The surface covered by the binder is a patch of loops, helices and strand residues on a PTS EIIA type-4 domain-containing protein from Lactobacillales. It mixes aromatic, aliphatic and charged side chains.

Target sequence: MDRTIIVLCHGFWGQSLVNDFQEFFGSSCEIKVFPLGKDTSKEKYEKDVLSYAKNKPQSILVCDLFGSTTFQVALKIALDSKIPAFMNLSLGLLMSIADILEEEKSFEESIDTLELNESLCRNNIVRLYHEFKNGGDTNGRIDTNKN

Starting binder, a 63-residue minibinder: SEEEEERLRREVFEKLGRMKYGDDDEAVEREVQQQLQRDAADDAGYGFASETVEELEELLDRL

Modelled complex:
């Protein structure tokens, strides 16, 4: 399996979570953690994650906290590189994604499964973004309400 | 410029709140206030690198 879950997290807890996930449940997916430290520049962090992701053509992004630096980096990379991205890192999220990625089907088919999964829709960053930008939640009058 | 930066941050957080909570004005405003409060706590050592005006403008263009 050449499939990779790329985790963007604040500090060290995400690496500990991933280590425990692999120890207790085991997954054939590669899981690579990029911890964001207090002294890490956002620009360097983004470049490091992007460089890694470009070498992993069958990868998915997962960040820990909505609206935060890791989320903003995940959103930008996901849109620029057309990589799926999910938020709210947890054991449950990792299990759901890994189970789908471990199925014997093409990566494209696995992505379709992830995108259509109703239990993951609230975690799906790119789906939420497109629904927001395309005006599907209003009649195109969002700016009128800001008056 | 500090006033411009603060305005940009609020606009970004408002759009993020809309992305998450849609038309729920109270939830959006709560999200905005939580994000602004988190940024104010940066001086207490909880925050990560603050966005520059250029970074905020780039993000806002996406939102």
């Amino acid at each position: 399996m050449d499939r990779t879950i790329i985790v963007l997290c604040h500090g060290f807890w995400g690496q500990s979570l991933v280590n425990d996930f692999q120890e207790f449940f085991g997954s054939s997916c590669e899981i690579k953690v990029f911890p964001l430290g207090k002294d890490t520049s956002k620009e360097k962090y983004e470049k490091d994650v992007l460089s890694y992701a470009k070498n992993k053509p069958q990868s998915i992004l997962v960040c820990d906290l909505f609206g935060s630096t890791t989320f903003q980096v995940a959103l930008k990379i996901a849109l620029d590189s057309k990589i799926p991205a999910f938020m709210n890192l947890s054991l449950g999220l990792l299990m759901s994604i890994a189970d789908i990625l471990e199925e014997e089907k093409s990566f494209e088919e696995s992505i379709d499964t992830l995108e259509l999964n109703e239990s993951l829709c609230r975690n799906n960053i790119v789906r939420l973004y497109h629904e927001f930008k395309n005006g599907g939640d209003t009649n195109g009058r969002i700016d009128t309400n800001k008056n | 410029s500090e006033e411009e930066e603060e305005r940009l941050r609020r606009e970004v957080f408002e759009k993020l709140g809309r992305m998450k909570y849609g038309d729920d004005d109270e939830a959006v405003e709560r999200e905005v206030q939580q994000q602004l409060q988190r940024d104010a706590a940066d001086d207490a050592g909880y925050g990560f690198a603050s966005e520059t005006v250029e970074e905020l403008e780039e993000l806002l263009d996406r939102l």

All structures and binding outcomes here were computed, not measured. Each candidate made substitutions in the baseline, the best binder so far, and was compared with it. The starting binder had no reliable predicted position on the target.

## Candidate 1: K15G, R18L

K15G and R18L left the binder weaker in prediction. Both removed positive charges from its first helix, and glycine tends to destabilize helices, but with neither binder reliably placed, contacts offered no explanation.

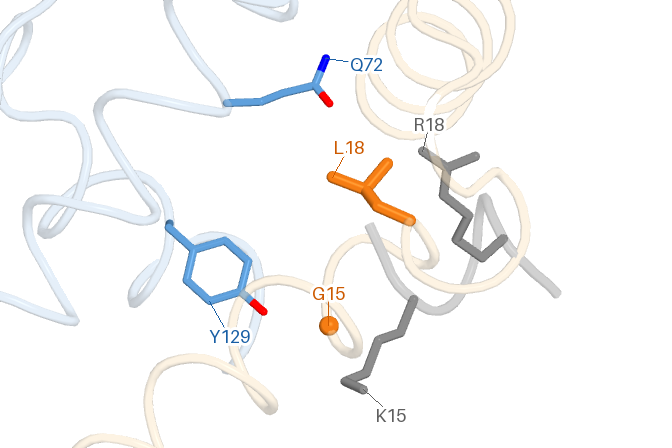
K15G and R18L near target Gln72 and Tyr129, with the old binder overlaid on the new pose, old side chains gray, new ones orange and target residues blue. Here and below, any dashes link polar atoms that lie close in one sampled model; the description keeps to bonds found in a majority of the models.

## Candidate 2: E14P, L16I, E31D

With E14P, L16I and E31D, modelled binding dropped. The binder still had no settled pose. All three replacements suit helices less well, especially proline, which may have mattered.

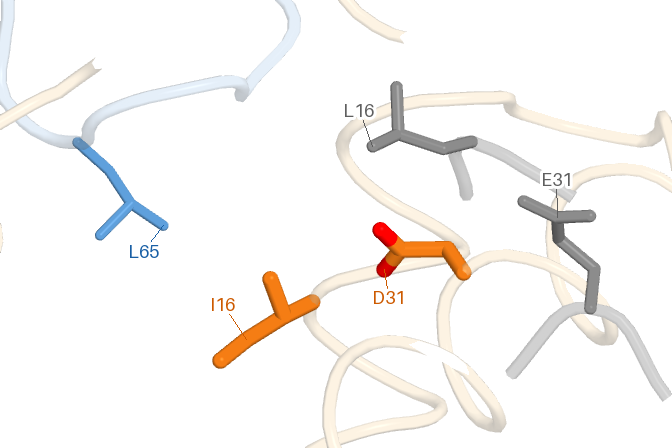
L16I and E31D with target Leu65, the old binder overlaid on the new pose.

## Candidate 3: A49M

Against the baseline, the A49M variant was predicted to be the weaker binder. A longer hydrophobic side chain in the loop before the third helix produced no dependable pose.

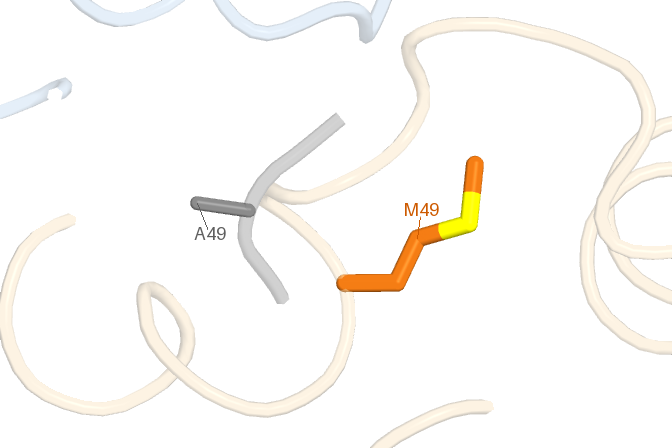
A49M, the old binder overlaid on the new pose, with no target residue close enough to draw.

## Candidate 4: R38L, L63R

Following R38L and L63R, predicted binding was reduced. The second helix lost a charge and the C-terminus gained one, but placement remained too uncertain to interpret.

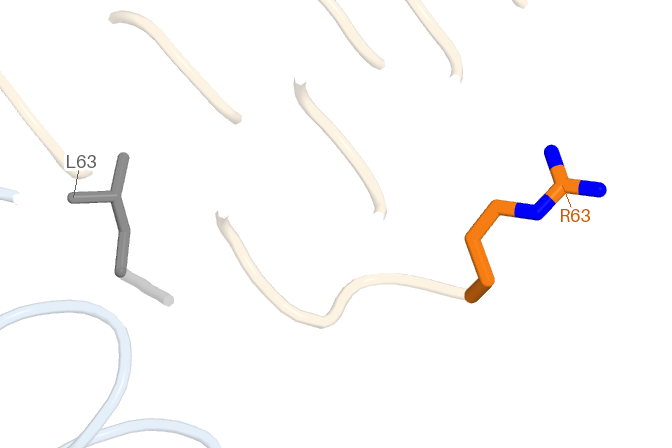
L63R, the old binder overlaid on the new pose, with no target residue near enough to show.

## Candidate 5: G47L, E57Q

Given G47L and E57Q, the target was predicted to find the binder a tighter partner. A defined pose emerged, with binder Leu47 resting against target His10 and its backbone hydrogen-bonding to target Thr69. Binder Gln57, in the third helix, made no consistent contact. Replacing a flexible glycine plausibly steadied the loop, although the substitutions were not tested separately. Both entered the baseline.

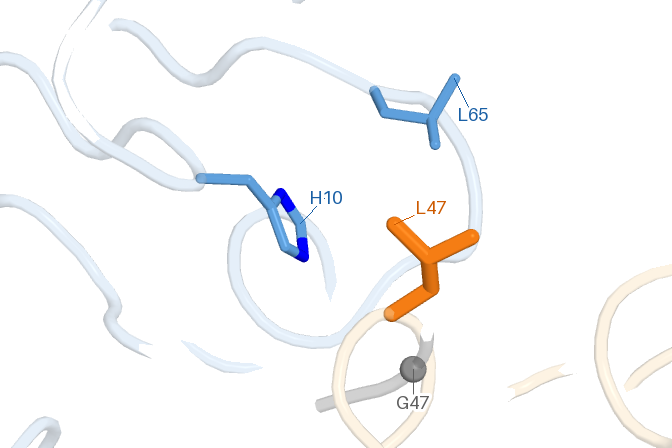
G47L with target His10 and Leu65, the old binder overlaid on the new pose.

## Candidate 6: E51V, L63F

E51V and L63F made for a much weaker predicted binder, with no reliable pose. Binder Glu51 had formed a salt bridge with target Lys42, which valine cannot do, and the backbone of binder Leu63 had bonded to target Lys133. Either change could have been responsible.

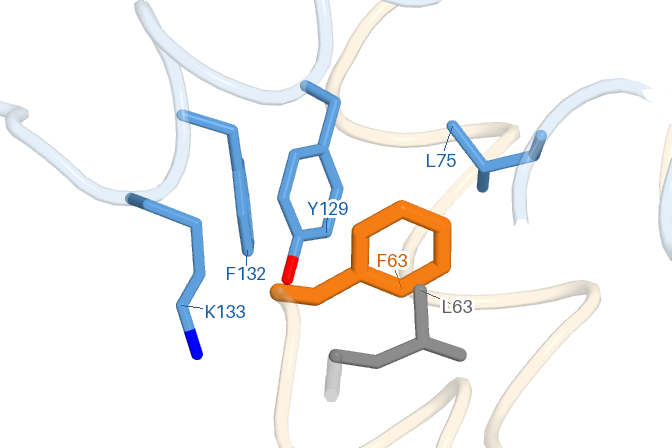
L63F with target Leu75, Tyr129, Phe132 and Lys133.

## Candidate 7: K20D, E51D

When K20D and E51D were tried, modelled binding fell sharply and the pose became uncertain. Binder Lys20 had lain against target Phe66, and aspartate lacks its long hydrocarbon stem. Binder Asp51 kept its charge but had less reach toward target Lys42.

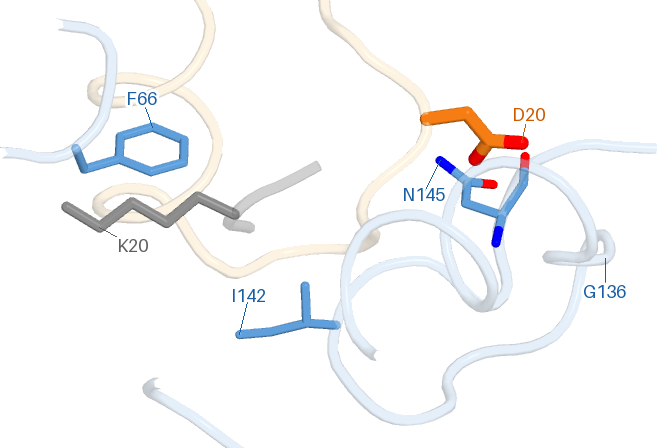
K20D with target Phe66, Gly136, Ile142 and Asn145, the variant overlaid on the earlier pose.

## Candidate 8: E51Q

The E51Q variant was expected to be about as good a binder as the baseline. Binder residue 51 traded its salt bridge with target Lys42 for a hydrogen bond to target Gln72, so that bridge appeared dispensable. The baseline was unchanged.

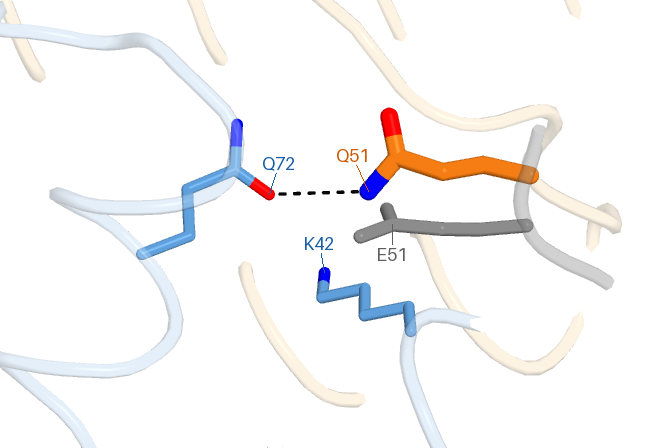
E51Q with target Lys42 and Gln72.

## Candidate 9: R18M, K20E

After R18M and K20E, predicted binding was greatly reduced, with no dependable pose. Binder Arg18 and Lys20 had covered target Phe132 and Phe66, respectively. Long, positive side chains suit aromatic faces, and these replacements may have suited them less.

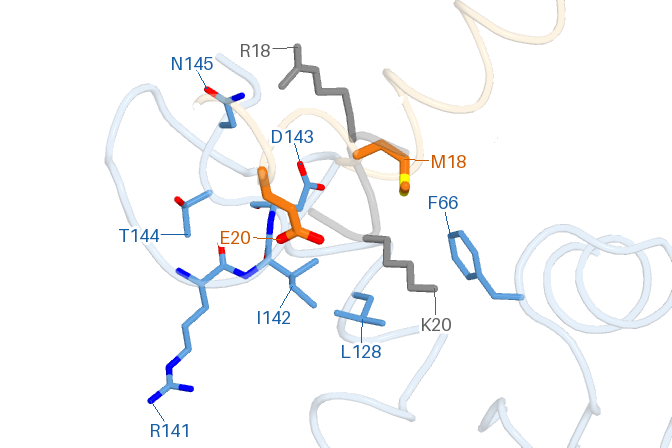
R18M and K20E near target Phe66, Leu128 and Arg141 through Asn145, the variant overlaid on the earlier pose.

## Candidate 10: F48Y, A49R, E51Q

With F48Y, A49R and E51Q built in, the target was expected to gain a tighter partner. Binder Phe48 had only grazed the target, whereas Tyr48 sat against target Ser68. Binder Arg49 kept alanine's contacts with target Lys42 and Thr69, reached Leu36 and Lys38, and hydrogen-bonded to the backbone of Gly37 and Thr40. Binder Gln51 again bonded to target Gln72.

Since E51Q alone had been neutral, the gain probably involved the other two, with arginine well suited to exposed backbone carbonyls. All three were carried forward.

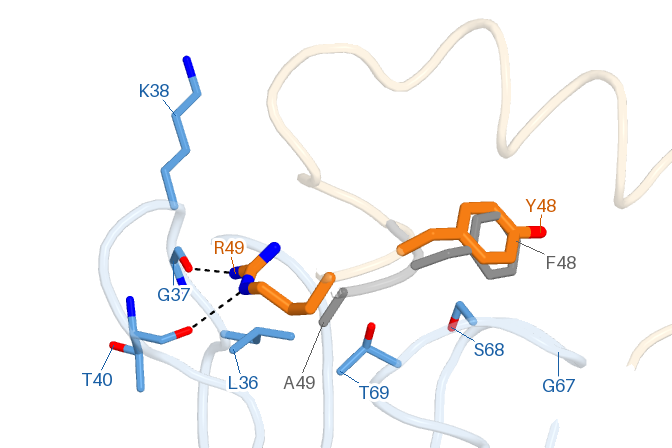
A49R and F48Y with target Leu36, Gly37, Lys38, Thr40, Gly67, Ser68 and Thr69.

## Candidate 11: Y46Q, L63M

Y46Q and L63M left a far weaker predicted binder, without a settled pose. Binder Tyr46 had packed against target His10 and Lys38 and hydrogen-bonded to the Gly11 backbone, while binder Leu63 had bonded to target Lys133. Losing the ring may have hurt, but the terminal change could not be excluded.

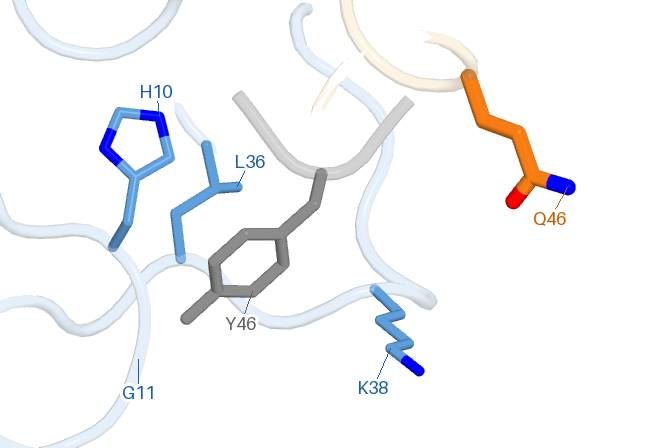
Y46Q with target His10, Gly11, Leu36 and Lys38, the variant overlaid on the earlier pose.

## Candidate 12: K15E, Y46F

On trying K15E and Y46F, modelled binding dropped steeply and placement became unreliable. Binder Phe46 kept the ring but had no hydroxyl to offer target Gly11. K15E reversed the charge of a side chain that had rested on target Phe132. Their effects could not be separated.

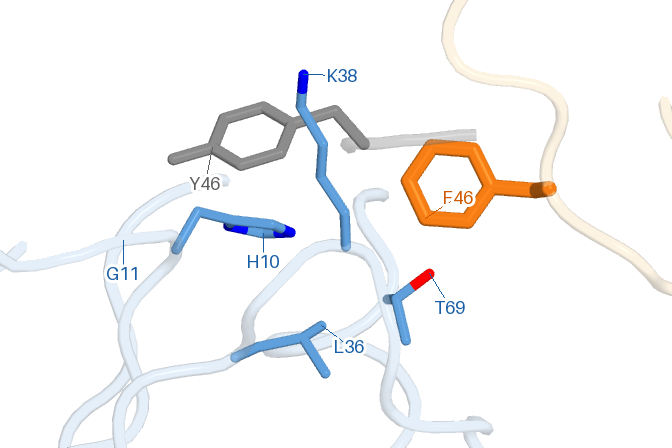
Y46F with target His10, Gly11, Leu36, Lys38 and Thr69, the variant overlaid on the earlier pose.

## Candidate 13: K20Q, A44S, L59F

Relative to the baseline, the variant with K20Q, A44S and L59F was predicted to be the weaker binder. Binder Gln20 still met target Phe66, and loop residue 44 still made no steady contact. Binder Phe59 added target Leu75 to its contact with Gln72, but binder Met19 lost target Phe71, suggesting a disturbed fit.

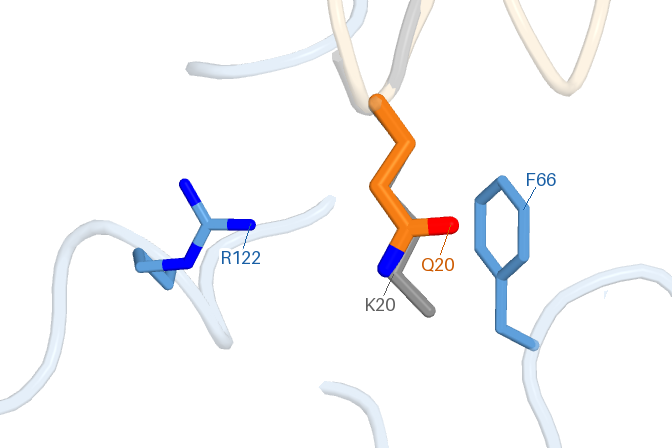
K20Q with target Phe66 and Arg122.

## Candidate 14: Q37E, S50D

Following Q37E and S50D, predicted binding was enhanced. Binder residue 37, in the second helix, had no steady contact before or after. Unlike serine, binder Asp50 packed against target Lys42 and hydrogen-bonded to its backbone, while binder Glu55 gained a salt bridge to that lysine. Added negative charge plausibly suited this spot, and both substitutions were kept.

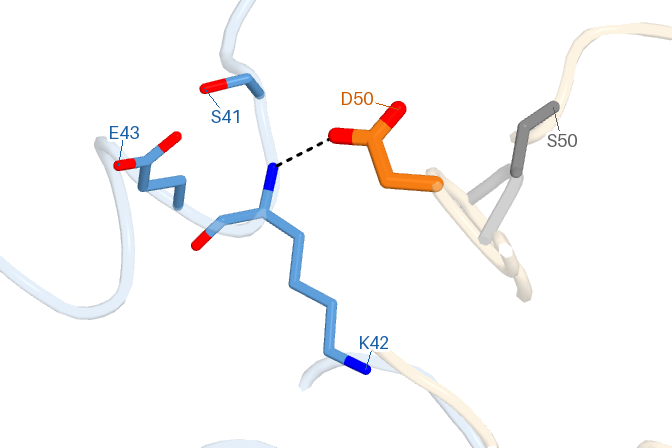
S50D with target Ser41, Lys42 and Glu43.

## Candidate 15: R62E

With R62E, the target was predicted to have a tighter partner. Binder Arg62, in the third helix, had formed a salt bridge with target Asp80 but sat beside the like-charged Lys76. Glu62 instead packed against target Leu75 and Leu79, keeping the backbone bond to Tyr129.

The pose shifted: binder Met19 gained target Ile125 and binder Arg38 bonded to the target Phe66 backbone, while binder Leu47 largely withdrew. Relief of repulsion may have permitted this better seating. The variant became the baseline.

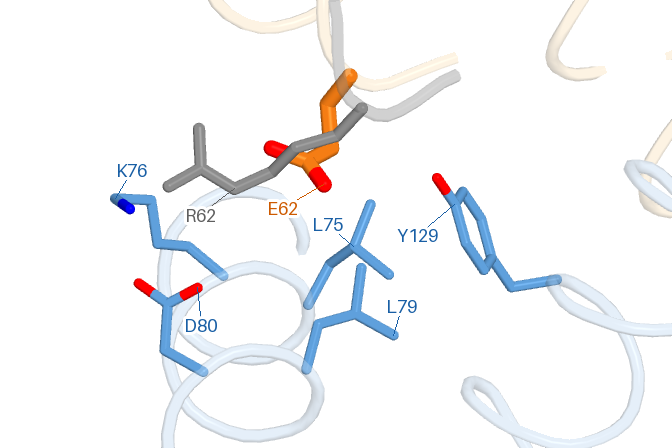
R62E with target Leu75, Lys76, Leu79, Asp80 and Tyr129.

## Candidate 16: L47Y, D50H

L47Y and D50H yielded a much weaker binder in the model. Binder Tyr47 engaged target His10 and Thr69 more than leucine had, while His50 lost aspartate's faint touch on target Lys38. The pose moved, separating binder Met19 from target Ile125 and binder Arg38 from target Phe66. Those losses apparently outweighed the local gains.

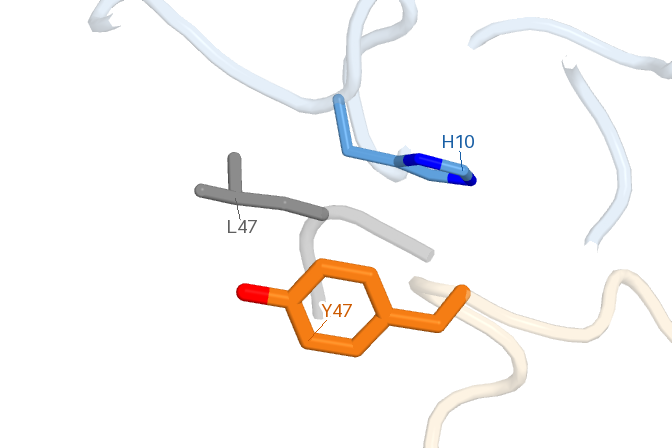
L47Y with target His10, the old binder overlaid on the new pose.

## Candidate 17: K20Q, A44S, L59F

When K20Q, A44S and L59F were tried on this newer baseline, modelled binding fell markedly. Binder Gln20 retained target Phe66, Ser44 made no lasting contact, and Phe59 again reached target Leu75. The binder shifted, losing the same Met19 and Arg38 contacts as candidate 16.

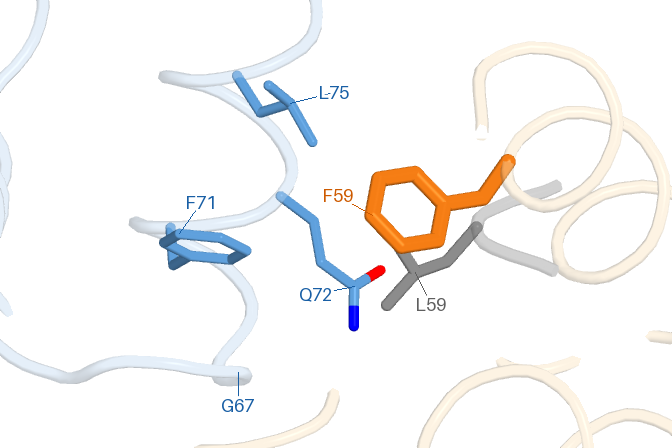
L59F with target Gly67, Phe71, Gln72 and Leu75.

## Candidate 18: D42S, L59F

Beside the baseline, the variant with D42S and L59F was computed to be a far weaker binder. Binder residue 42 had no steady contact in either form, and Phe59 met only target Gln72, as leucine had. In the altered pose, binder Lys15, Leu16 and Met19 lost target Phe132, Phe71 and Ile125, respectively.

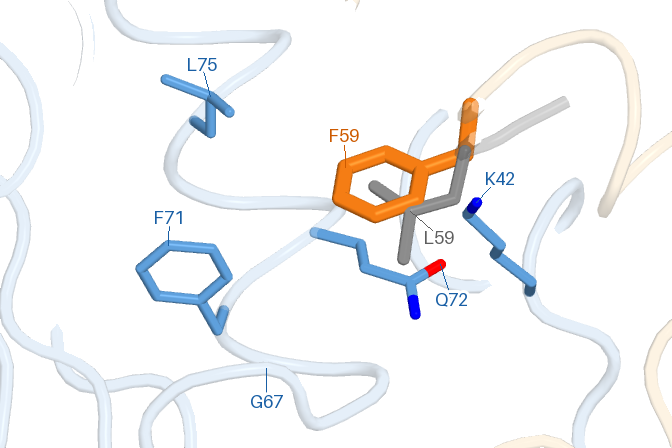
L59F with target Lys42, Gly67, Phe71, Gln72 and Leu75.

## Candidate 19: L59F

Following L59F alone, predicted binding was greatly reduced. The ring touched target Gln72 and Leu75, but the binder moved, parting its Met19, Arg38 and Tyr48 from target Ile125, Phe66 and His10, respectively. This substitution was therefore sufficient for a large loss, probably because its bulk prevented the baseline's seating.

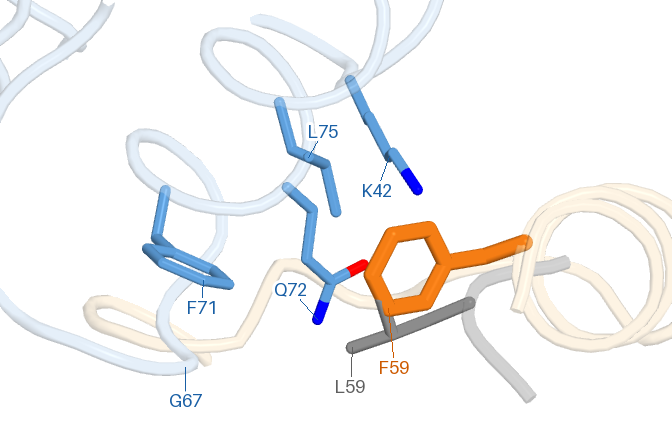
L59F among target Lys42, Gly67, Phe71, Gln72 and Leu75.

## What the target wants

The best design was candidate 15, carrying Q37E, G47L, F48Y, A49R, S50D, E51Q, E57Q and R62E. Its modelled interface was confident and its predicted binding far better than the start's.

Final binder: SEEEEERLRREVFEKLGRMKYGDDDEAVEREVQQQLERDAADDAGYLYRDQTVEELQELLDEL

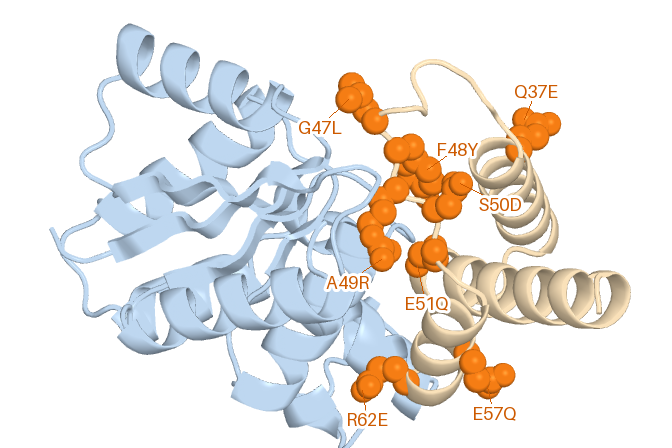
The final complex, with the target pale blue, the binder pale orange and side chains differing from the start as orange spheres.

The predictions favored long or hydrophobic side chains over the target's aromatic patch. Binder Met19 lay among target Phe71, Ile125, Leu128, Tyr129 and Phe132, with binder Lys15 and Arg18 on target Phe132 and binder Leu16, Lys20 and Glu31 on target Phe66. Binder Gln35 and Arg38 donated hydrogen bonds to that phenylalanine's backbone.

In the loop, they favored the combination of an aromatic Tyr48 against target His10, Leu65 and Ser68, a long donor, Arg49, reaching target Thr40 and Thr69, and a polar Gln51 beside target Gln72. Binder Leu47 and Asp50 arrived with improvements but ended with little contact. In the third helix, acidic Glu55 and Glu58 met target Lys42, and the single substitutions supported glutamate over arginine at 62 and leucine over phenylalanine at 59.

The clearest thing to avoid was a bulky ring at binder position 59. Acidic residues at 15 or 20, and replacements of Tyr46 or Leu63, also fared poorly in prediction, though only in combination with other substitutions. An added local contact counted for little when the rest of the binder lost its seating.